# Changes to an antibody Fv directed at Pseudomonas Cas2

The target was the CRISPR-associated protein Cas2 from Pseudomonas. Its site comprised a highly charged helical face and neighbouring strands joined by a short loop.

Target sequence: MIRVLLTLDLIKSEDERTKFYAFLSEKGWKKTKDVDTVWTITFPELNDGIASSRKEAKVKIRDIFYEAAKKLKLKEISYIAQIGNQEFISRVIEKRNGEYGCFARELYPSKV

Starting Fv: VH: EVTLKESGPALVKPTQTLTLTCTFSGFLLNNYLIAVGWIRQPPGKALEWLANIYFDDGKLYNPSLKNRLTISKDTSKNQVVLTMTNMDPVDTATYYCARMDVGRDIVWGQGTMVTVSS VL: DIQMTQSPSSLSASVGDRVTITCLASEDIADMLAWYQQKPGKAPKLLIYAAFLLGSGVPSRFSGSGSGTDYTLTISSLQPEDFATYYCQQQQSPPLTFGGGTKVEIK

The predicted pose of the binder on its target:
Amino acid sequence: MIRVLLTLDLIKSEDERTKFYAFLSEKGWKKTKDVDTVWTITFPELNDGIASSRKEAKVKIRDIFYEAAKKLKLKEISYIAQIGNQEFISRVIEKRNGEYGCFARELYPSKV
Amino acid sequence: EVTLKESGPALVKPTQTLTLTCTFSGFLLNNYLIAVGWIRQPPGKALEWLANIYFDDGKLYNPSLKNRLTISKDTSKNQVVLTMTNMDPVDTATYYCARMDVGRDIVWGQGTMVTVSS
Amino acid sequence: DIQMTQSPSSLSASVGDRVTITCLASEDIADMLAWYQQKPGKAPKLLIYAAFLLGSGVPSRFSGSGSGTDYTLTISSLQPEDFATYYCQQQQSPPLTFGGGTKVEIK
């Protein structure tokens, strides 16, 4: 079983946000009650002790957000995730050369 | 079992338009993560991606060839068609149809050799 | 455009050797990398996707590693049927681009 805790941020209109939230809920993601940008999902079939399962979870998360961005024509989806016991990741999904990509970003700001 | 088969002319004259048809089976073009697309390989050279089409009729072209390429589909026949205008001898290559699952696997057809010469 | 620099362009090795092939991407591709095997006269065959995950039916002697811009394909114990050309491919951003290939020859 792999548990995912994720915070996300979206460049969107209110209508696009509503459709995006419905899309994620249909895919089995759960939005937390008291923290507005936080979502969770569990992958019961994946094993946190197995490296390939941890990597597959990362791909599954990316796939869901790729699909959402394409279907809803979203400008940008930013997320930070904890996947099982892995290091934190920070990603942005945005369109480049006519197609969406999933790009790594620095997790922490540069020194002032 | 997923299969893709390319059909079209083996020989094309310079300046003519190439039309290739991909007939596929064993999957449906029915979600945003799957494309059917085309990749070519000149003899002894690297692979070059040409175009993708998605179930919602979204289309994506290699920018270096954008003005020469058109991709379309006929979902009732499980077919994807590539058209390439103004063929030149440098376009001689094996042309592959492929199912592309974004960020996962590509399933390749057998390929069809297209020679461009007078 | 994301350029893929693959090395070496060719190598010779004996059956049982450990073989490594590298790909450098011109920018971070976030594990959006596949490895393909192509034998003469045949279409490419998937070995590794998402930089690490074995394709269906691929022998466990094949493995992928790396992150960011630097990726490696490893064959832990080279077999006679592994004589082929190997390509990396990025799927991070269009245009989808391939490495130049690595021809593996058996001594």
């Amino acid at each position: 079983m792999i548990r995912v805790l994720l915070t996300l941020d979206l460049i969107k209109s209110e209508d696009e946000r509503t459709k995006f939230y419905a899309f994620l809920s249909e895919k089995g993601w759960k939005k937390t009650k008291d923290v507005d940008t936080v979502w969770t999902i569990t992958f019961p079939e994946l094993n946190d002790g197995i490296a390939s399962s941890r990597k597959e979870a990362k791909v599954k998360i990316r796939d869901i957000f790729y699909e959402a961005a394409k279907k809803l024509k979203l400008k940008e989806i930013s997320y930070i995730a904890q996947i099982g016991n892995q290091e934190f990741i920070s990603r942005v999904i945005e369109k480049r050369n006519g197609e969406y990509g999933c790009f790594a970003r620095e997790l922490y700001p540069s020194k002032v | 079992e997923v299969t893709l088969k390319e059909s079209g002319p083996a020989l094309v004259k310079p300046t003519q338009t190439l039309t290739l048809t991909c007939t596929f089976s064993g999957f449906l073009l029915n979600n945003y993560l799957i494309a059917v697309g085309w990749i070519r390989q000149p003899p002894g050279k690297a692979l070059e991606w040409l175009a993708n089409i998605y179930f919602d009729d979204g289309k994506l072209y290699n920018p270096s060839l954008k003005n020469r390429l058109t991709i379309s589909k006929d979902t009732s026949k499980n077919q994807v068609v590539l058209t390439m205008t103004n063929m030149d001898p440098v376009d001689t290559a094996t042309y592959y149809c492929a199912r592309m699952d974004v960020g996962r696997d590509i399933v390749w057809g057998q390929g069809t050799m297209v020679t461009v010469s007078s | 455009d994301i350029q893929m620099t693959q090395s070496p362009s060719s190598l010779s090795a004996s059956v049982g050797d450990r073989v490594t092939i590298t790909c450098l991407a011109s920018e971070d591709i976030a594990d959006m990398l596949a490895w393909y095997q192509q034998k003469p006269g045949k279409a490419p065959k998937l070995l590794i996707y998402a930089a690490f995950l074995l394709g269906s039916g691929v022998p466990s002697r094949f493995s992928g590693s790396g992150s960011g811009t630097d990726y490696t394909l490893t064959i832990s114990s080279l077999q006679p049927e592994d004589f082929a050309t190997y390509y990396c491919q990025q799927q991070q951003s269009p245009p989808l681009t391939f490495g130049g290939g690595t021809k593996v020859e058996i001594k």

Every structure and binding outcome came from prediction, not measurement. Numbering is sequential along each chain; antibody residues are marked heavy or light, and unmarked residues belong to Cas2.

## Light alanine 50 to phenylalanine and proline 94 to asparagine

Introducing these changes was predicted to lower binding sharply relative to the start. Light Ala50 in CDR-L2 had grazed Val59, while light Pro94 in CDR-L3 lay against Glu99 and hydrogen-bonded through its backbone to Asn97. The mutant could not be placed reliably, and neither change could be blamed alone.

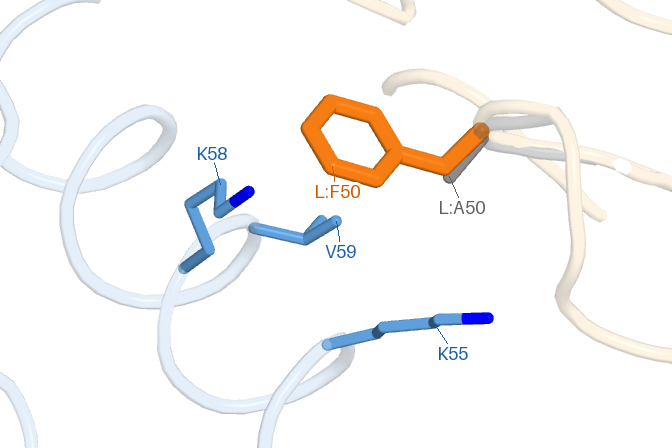
Light alanine 50 (gray) to phenylalanine (orange), overlaid on the earlier pose, with target Lys55, Lys58 and Val59 (blue). These views use one predicted model apiece and draw its polar contacts as dashes; the text counts only contacts that most of the models share.

## Light leucine 53 to isoleucine

This mutant was a worse predicted binder than the start. Light Leu53 in CDR-L2 had rested against Ser52 and Glu56. Branching nearer the backbone may have suited the helix less well, though no dependable pose emerged.

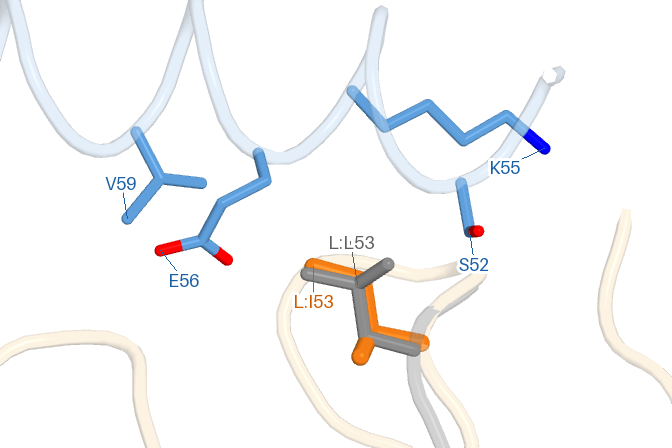
Light leucine 53 to isoleucine, with target Ser52, Lys55, Glu56 and Val59.

## Light proline 94 to tyrosine

The predicted interface was worse than that of the start. An uncertain pose left the fate of the Asn97 and Glu99 contacts unknown. Proline restricts the backbone and may have held CDR-L3 in a useful shape.

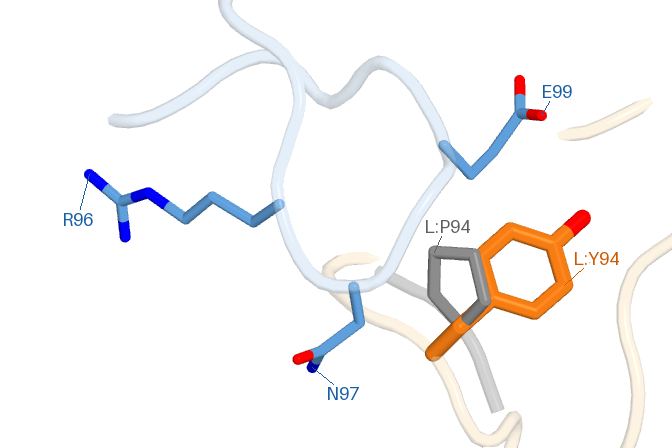
Light proline 94 to tyrosine, with target Arg96, Asn97 and Glu99.

## Light alanine 30 to valine

Under this change, computed affinity rose greatly. Light Ala30 in CDR-L1 had only brushed Arg91, Cys102 and Ala104, whereas valine packed against Arg91, Phe103 and Ala104. Its two extra methyl groups probably filled space over the strands. The mutant became the best design so far.

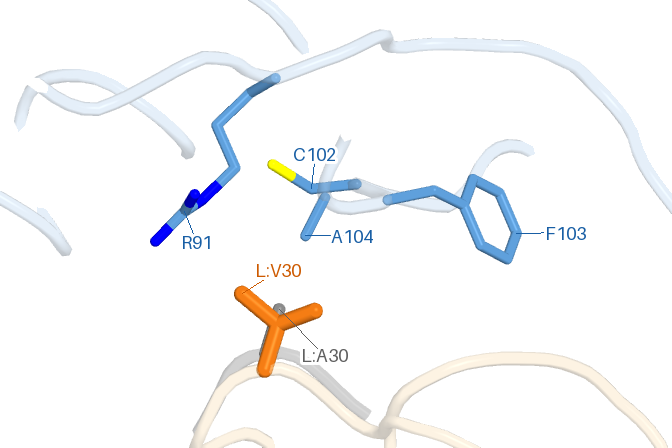
Light alanine 30 to valine, with target Arg91, Cys102, Phe103 and Ala104.

## Light glutamine 92 to lysine

The predicted effect was a large loss of binding relative to the best design so far. Light Gln92 in CDR-L3 had hydrogen-bonded to the Cys102 backbone and leaned on Phe103. No reliable pose was obtained, but a charged amine plausibly could not replace the neutral amide.

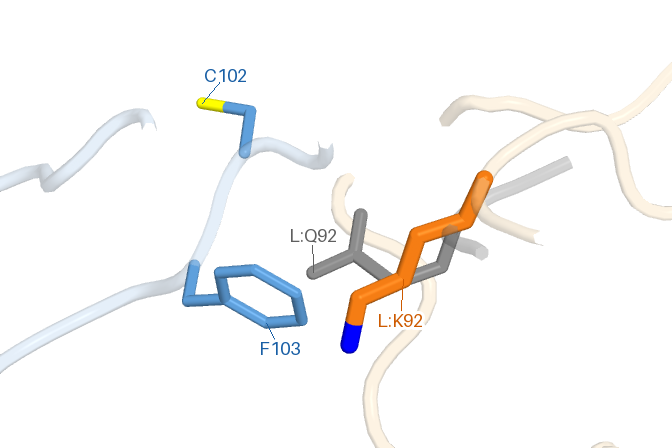
Light glutamine 92 to lysine, with target Cys102 and Phe103.

## Heavy valine 102 to serine

Introducing serine in CDR-H3 was predicted to weaken binding greatly. Like valine, it touched Tyr66, and backbone hydrogen bonds appeared from heavy Ser102 to Arg62 and from heavy Tyr32 to Lys70. These apparently could not compensate for less nonpolar surface against the aromatic ring.

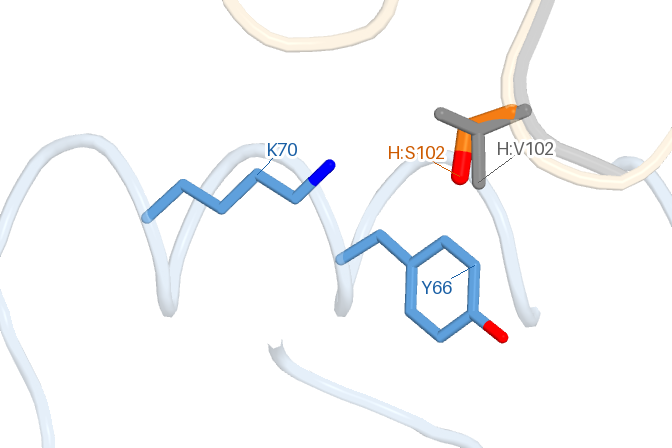
Heavy valine 102 to serine, with target Tyr66 and Lys70.

## Light leucine 53 to isoleucine, with light Val30 present

The mutant was a worse predicted binder than the best design so far. Leucine had contacted Ser52 and Lys55, whereas isoleucine contacted Lys55 and Glu56. A loss in both backgrounds suggested that shape mattered here, beyond hydrophobicity.

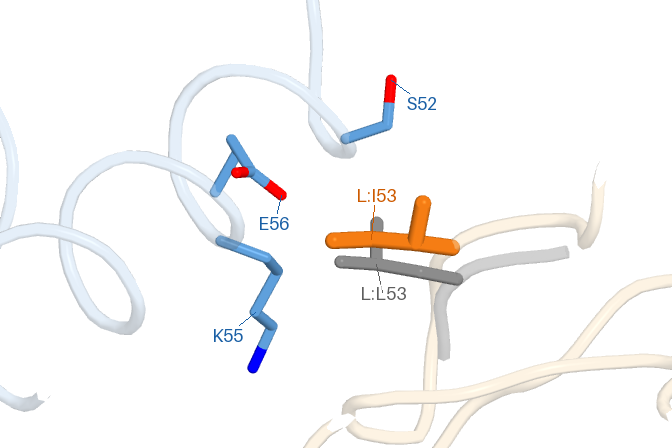
Light leucine 53 to isoleucine, with target Ser52, Lys55 and Glu56.

## Light valine 30 to leucine and proline 94 to tyrosine

The modelled interface was worse than that of the best design so far. Light Leu30 still met Arg91, Phe103 and Ala104, and light Tyr94 kept the backbone bond to Asn97 and the contact with Glu99. The contacts did not explain the loss.

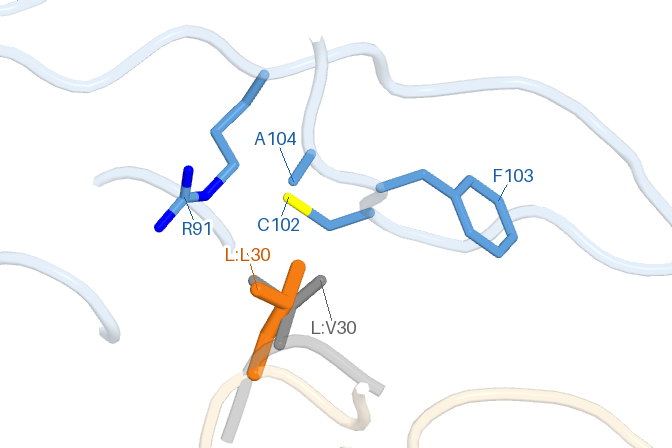
Light valine 30 to leucine in the double mutant, with target Arg91, Phe103 and Ala104.

## Light valine 30 to leucine

Under this change alone, computed affinity fell steeply. Leucine may have been too long for the space valine occupied against Arg91, Phe103 and Ala104, although the pose was unresolved. Why the preceding double mutant lost less remained unclear.

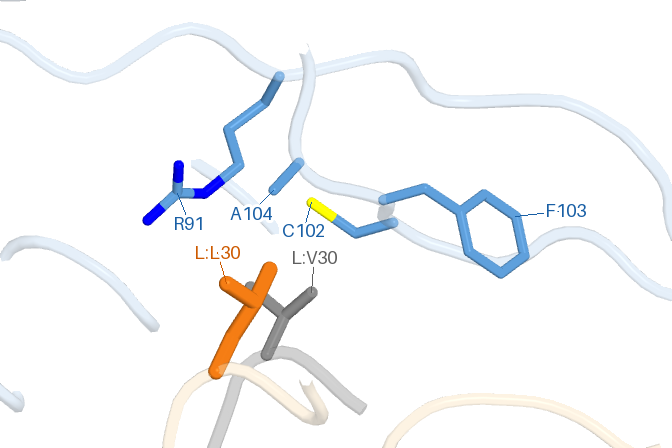
Light valine 30 to leucine, with target Arg91, Cys102, Phe103 and Ala104.

## Light tyrosine 49 to phenylalanine

This framework change reduced predicted binding. Light Tyr49 had just reached Glu56, and phenylalanine made no lasting target contact. The hydroxyl may have helped beside that acidic residue, but so marginal a contact was thin evidence.

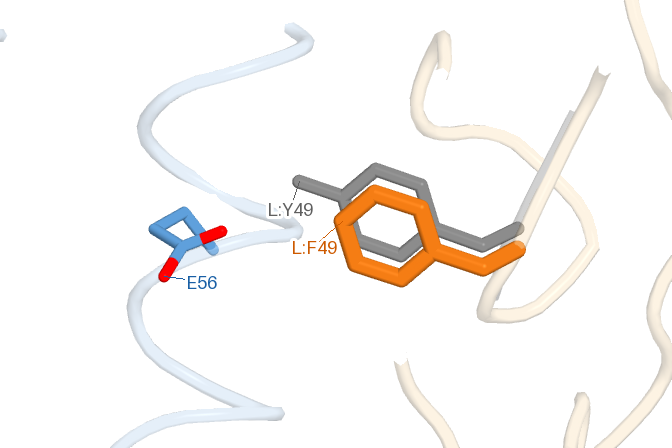
Light tyrosine 49 to phenylalanine, with target Glu56.

## Light phenylalanine 52 to aspartate

Introducing aspartate in CDR-L2 was predicted to lower binding. The ring had covered Ala51, Ser52 and Lys55; aspartate instead formed a salt bridge with Lys55. Backbone hydrogen bonds also appeared from light Ala50 to Lys55 and from heavy Tyr32 to Lys70. The gains perhaps failed to repay the lost packing and the cost of stripping water from a carboxylate.

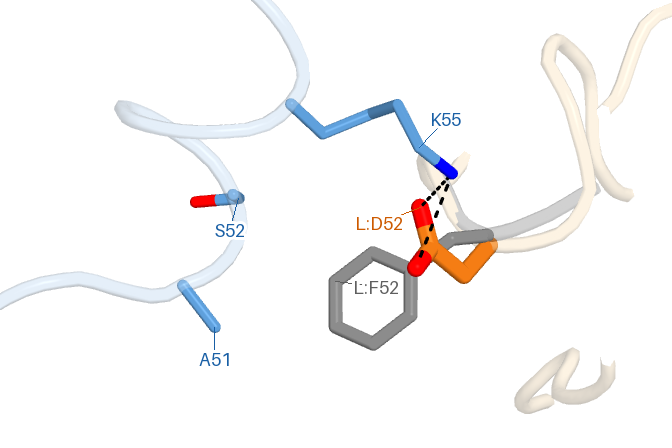
Light phenylalanine 52 to aspartate, with target Ala51, Ser52 and Lys55.

## Light methionine 32 to glutamine

This mutant was a better predicted binder than the best design so far. Light Met32 in CDR-L1 had lain against Arg62, whereas glutamine hydrogen-bonded to the Cys102 backbone. An amide of similar length probably suited these polar surroundings better. The change was carried forward alongside light Val30.

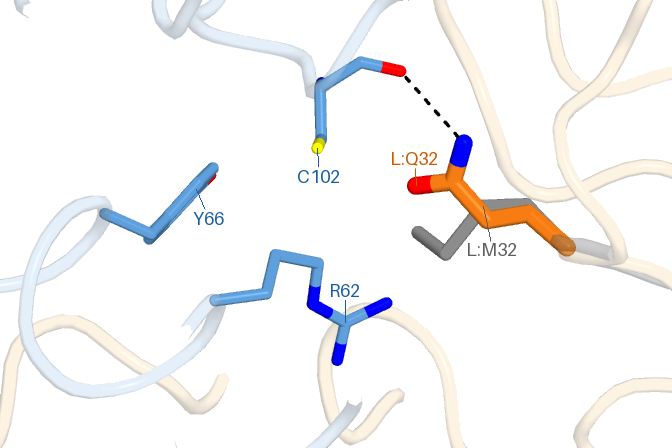
Light methionine 32 to glutamine, with target Arg62, Tyr66 and Cys102.

## Heavy leucine 60 to isoleucine

The predicted interface was about equal to that of the best design so far. Either isomer at this CDR-H2 position sat against Gly98 and Glu99, suggesting tolerance of shape, and light Leu53 gained contact with Glu56. The change was not kept.

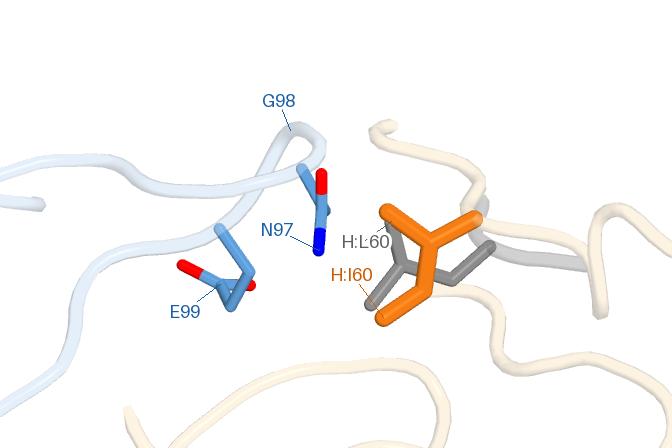
Heavy leucine 60 to isoleucine, with target Asn97, Gly98 and Glu99.

## Light tyrosine 49 to aspartate and proline 94 to aspartate

Under these changes, modelled affinity dropped sharply. Light Tyr49 had skimmed Glu56, and light Pro94 had engaged Asn97 and Glu99. Each aspartate could therefore have faced a repelling glutamate, but no trustworthy pose emerged and their effects were not separated.

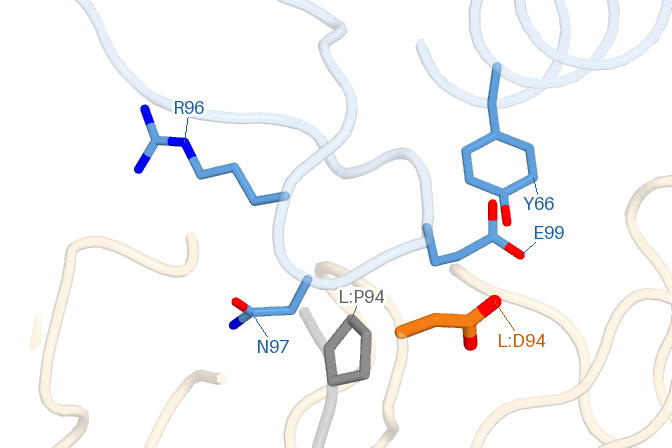
Light proline 94 to aspartate, overlaid on the earlier pose, with target Tyr66, Arg96, Asn97 and Glu99.

## Light phenylalanine 52 to serine and serine 93 to tyrosine

Together these changes improved predicted binding, and both were kept. Light Ser52 replaced packing against Lys55 with a hydrogen bond, while light Tyr93 in CDR-L3 retained serine's contact with Phe103 and also reached Arg96. Light Gln32 gained a hydrogen bond to Arg62 and the light Ala50 backbone one to Lys55, although light Val30 lost Ala104. The neutral hydroxyl, the broader aromatic surface or both could have been responsible.

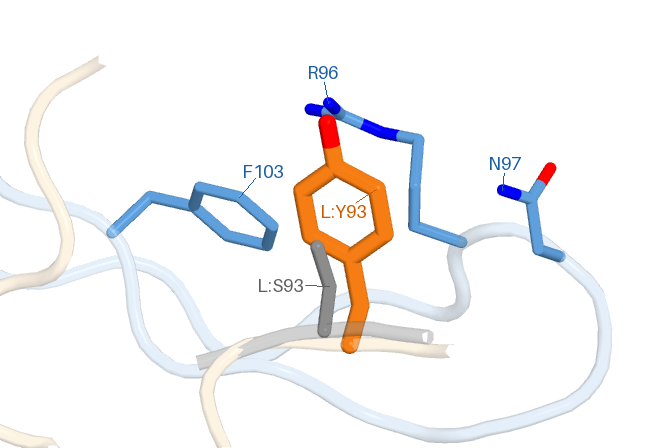
Light serine 93 to tyrosine, with target Arg96, Asn97 and Phe103.

## Heavy tyrosine 32 to tryptophan

Introducing tryptophan in CDR-H1 was predicted to leave binding about the same. The larger ring kept tyrosine's contacts with Lys70 and Lys71 and added Glu67 without evident benefit, so tyrosine stayed.

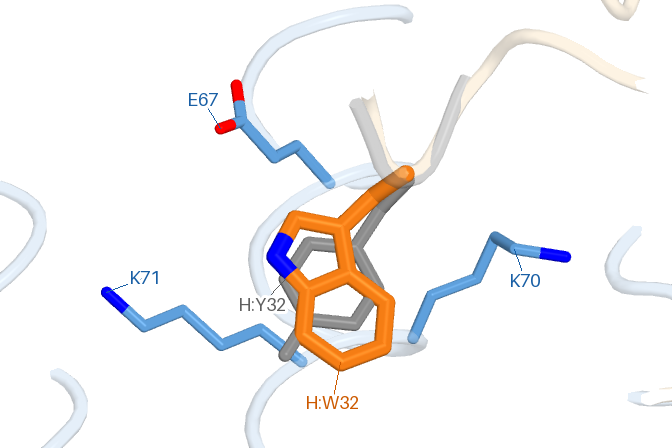
Heavy tyrosine 32 to tryptophan, with target Glu67, Lys70 and Lys71.

## The resulting design and what Cas2 favored

The best design overall carried light Val30, Gln32, Ser52 and Tyr93. It had a confidently modelled interface and was predicted to bind far better than the start.

Its sequence: VH: EVTLKESGPALVKPTQTLTLTCTFSGFLLNNYLIAVGWIRQPPGKALEWLANIYFDDGKLYNPSLKNRLTISKDTSKNQVVLTMTNMDPVDTATYYCARMDVGRDIVWGQGTMVTVSS VL: DIQMTQSPSSLSASVGDRVTITCLASEDIVDQLAWYQQKPGKAPKLLIYAASLLGSGVPSRFSGSGSGTDYTLTISSLQPEDFATYYCQQQQYPPLTFGGGTKVEIK

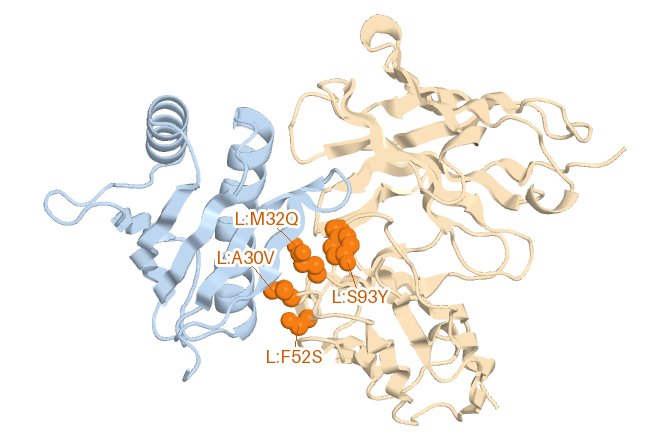
The whole complex, with Cas2 pale blue, the Fv pale orange and side chains differing from the start as orange spheres.

Over the strands and loop, the predictions favored a compact hydrophobic valine at light 30, a neutral amide at light 92 for the Cys102 backbone, and proline at light 94. Heavy 60 accepted leucine or isoleucine. Tyrosine at light 93, against Arg96 and Phe103, was favored jointly with serine at light 52, which bonded to Lys55 on the helix.

Elsewhere along the helix, they favored glutamine at light 32, which ultimately hydrogen-bonded to Arg62 and Tyr66, along with leucine at light 53, tyrosine at light 49 and nonpolar valine at heavy 102. Either tyrosine or tryptophan served at heavy 32. Salt bridges from light Asp31 to Lys55 and heavy Arg104 to Asp63, and packing by heavy Leu33 and heavy Tyr54, also supported the modelled interface but were never varied.

The predictions argued against leucine at light 30, isoleucine at light 53, phenylalanine at light 49 and serine at heavy 102. Although the site was rich in charge, every mutant that added a charged side chain was predicted to bind worse; close-fitting packing and neutral hydrogen-bonding groups fared better.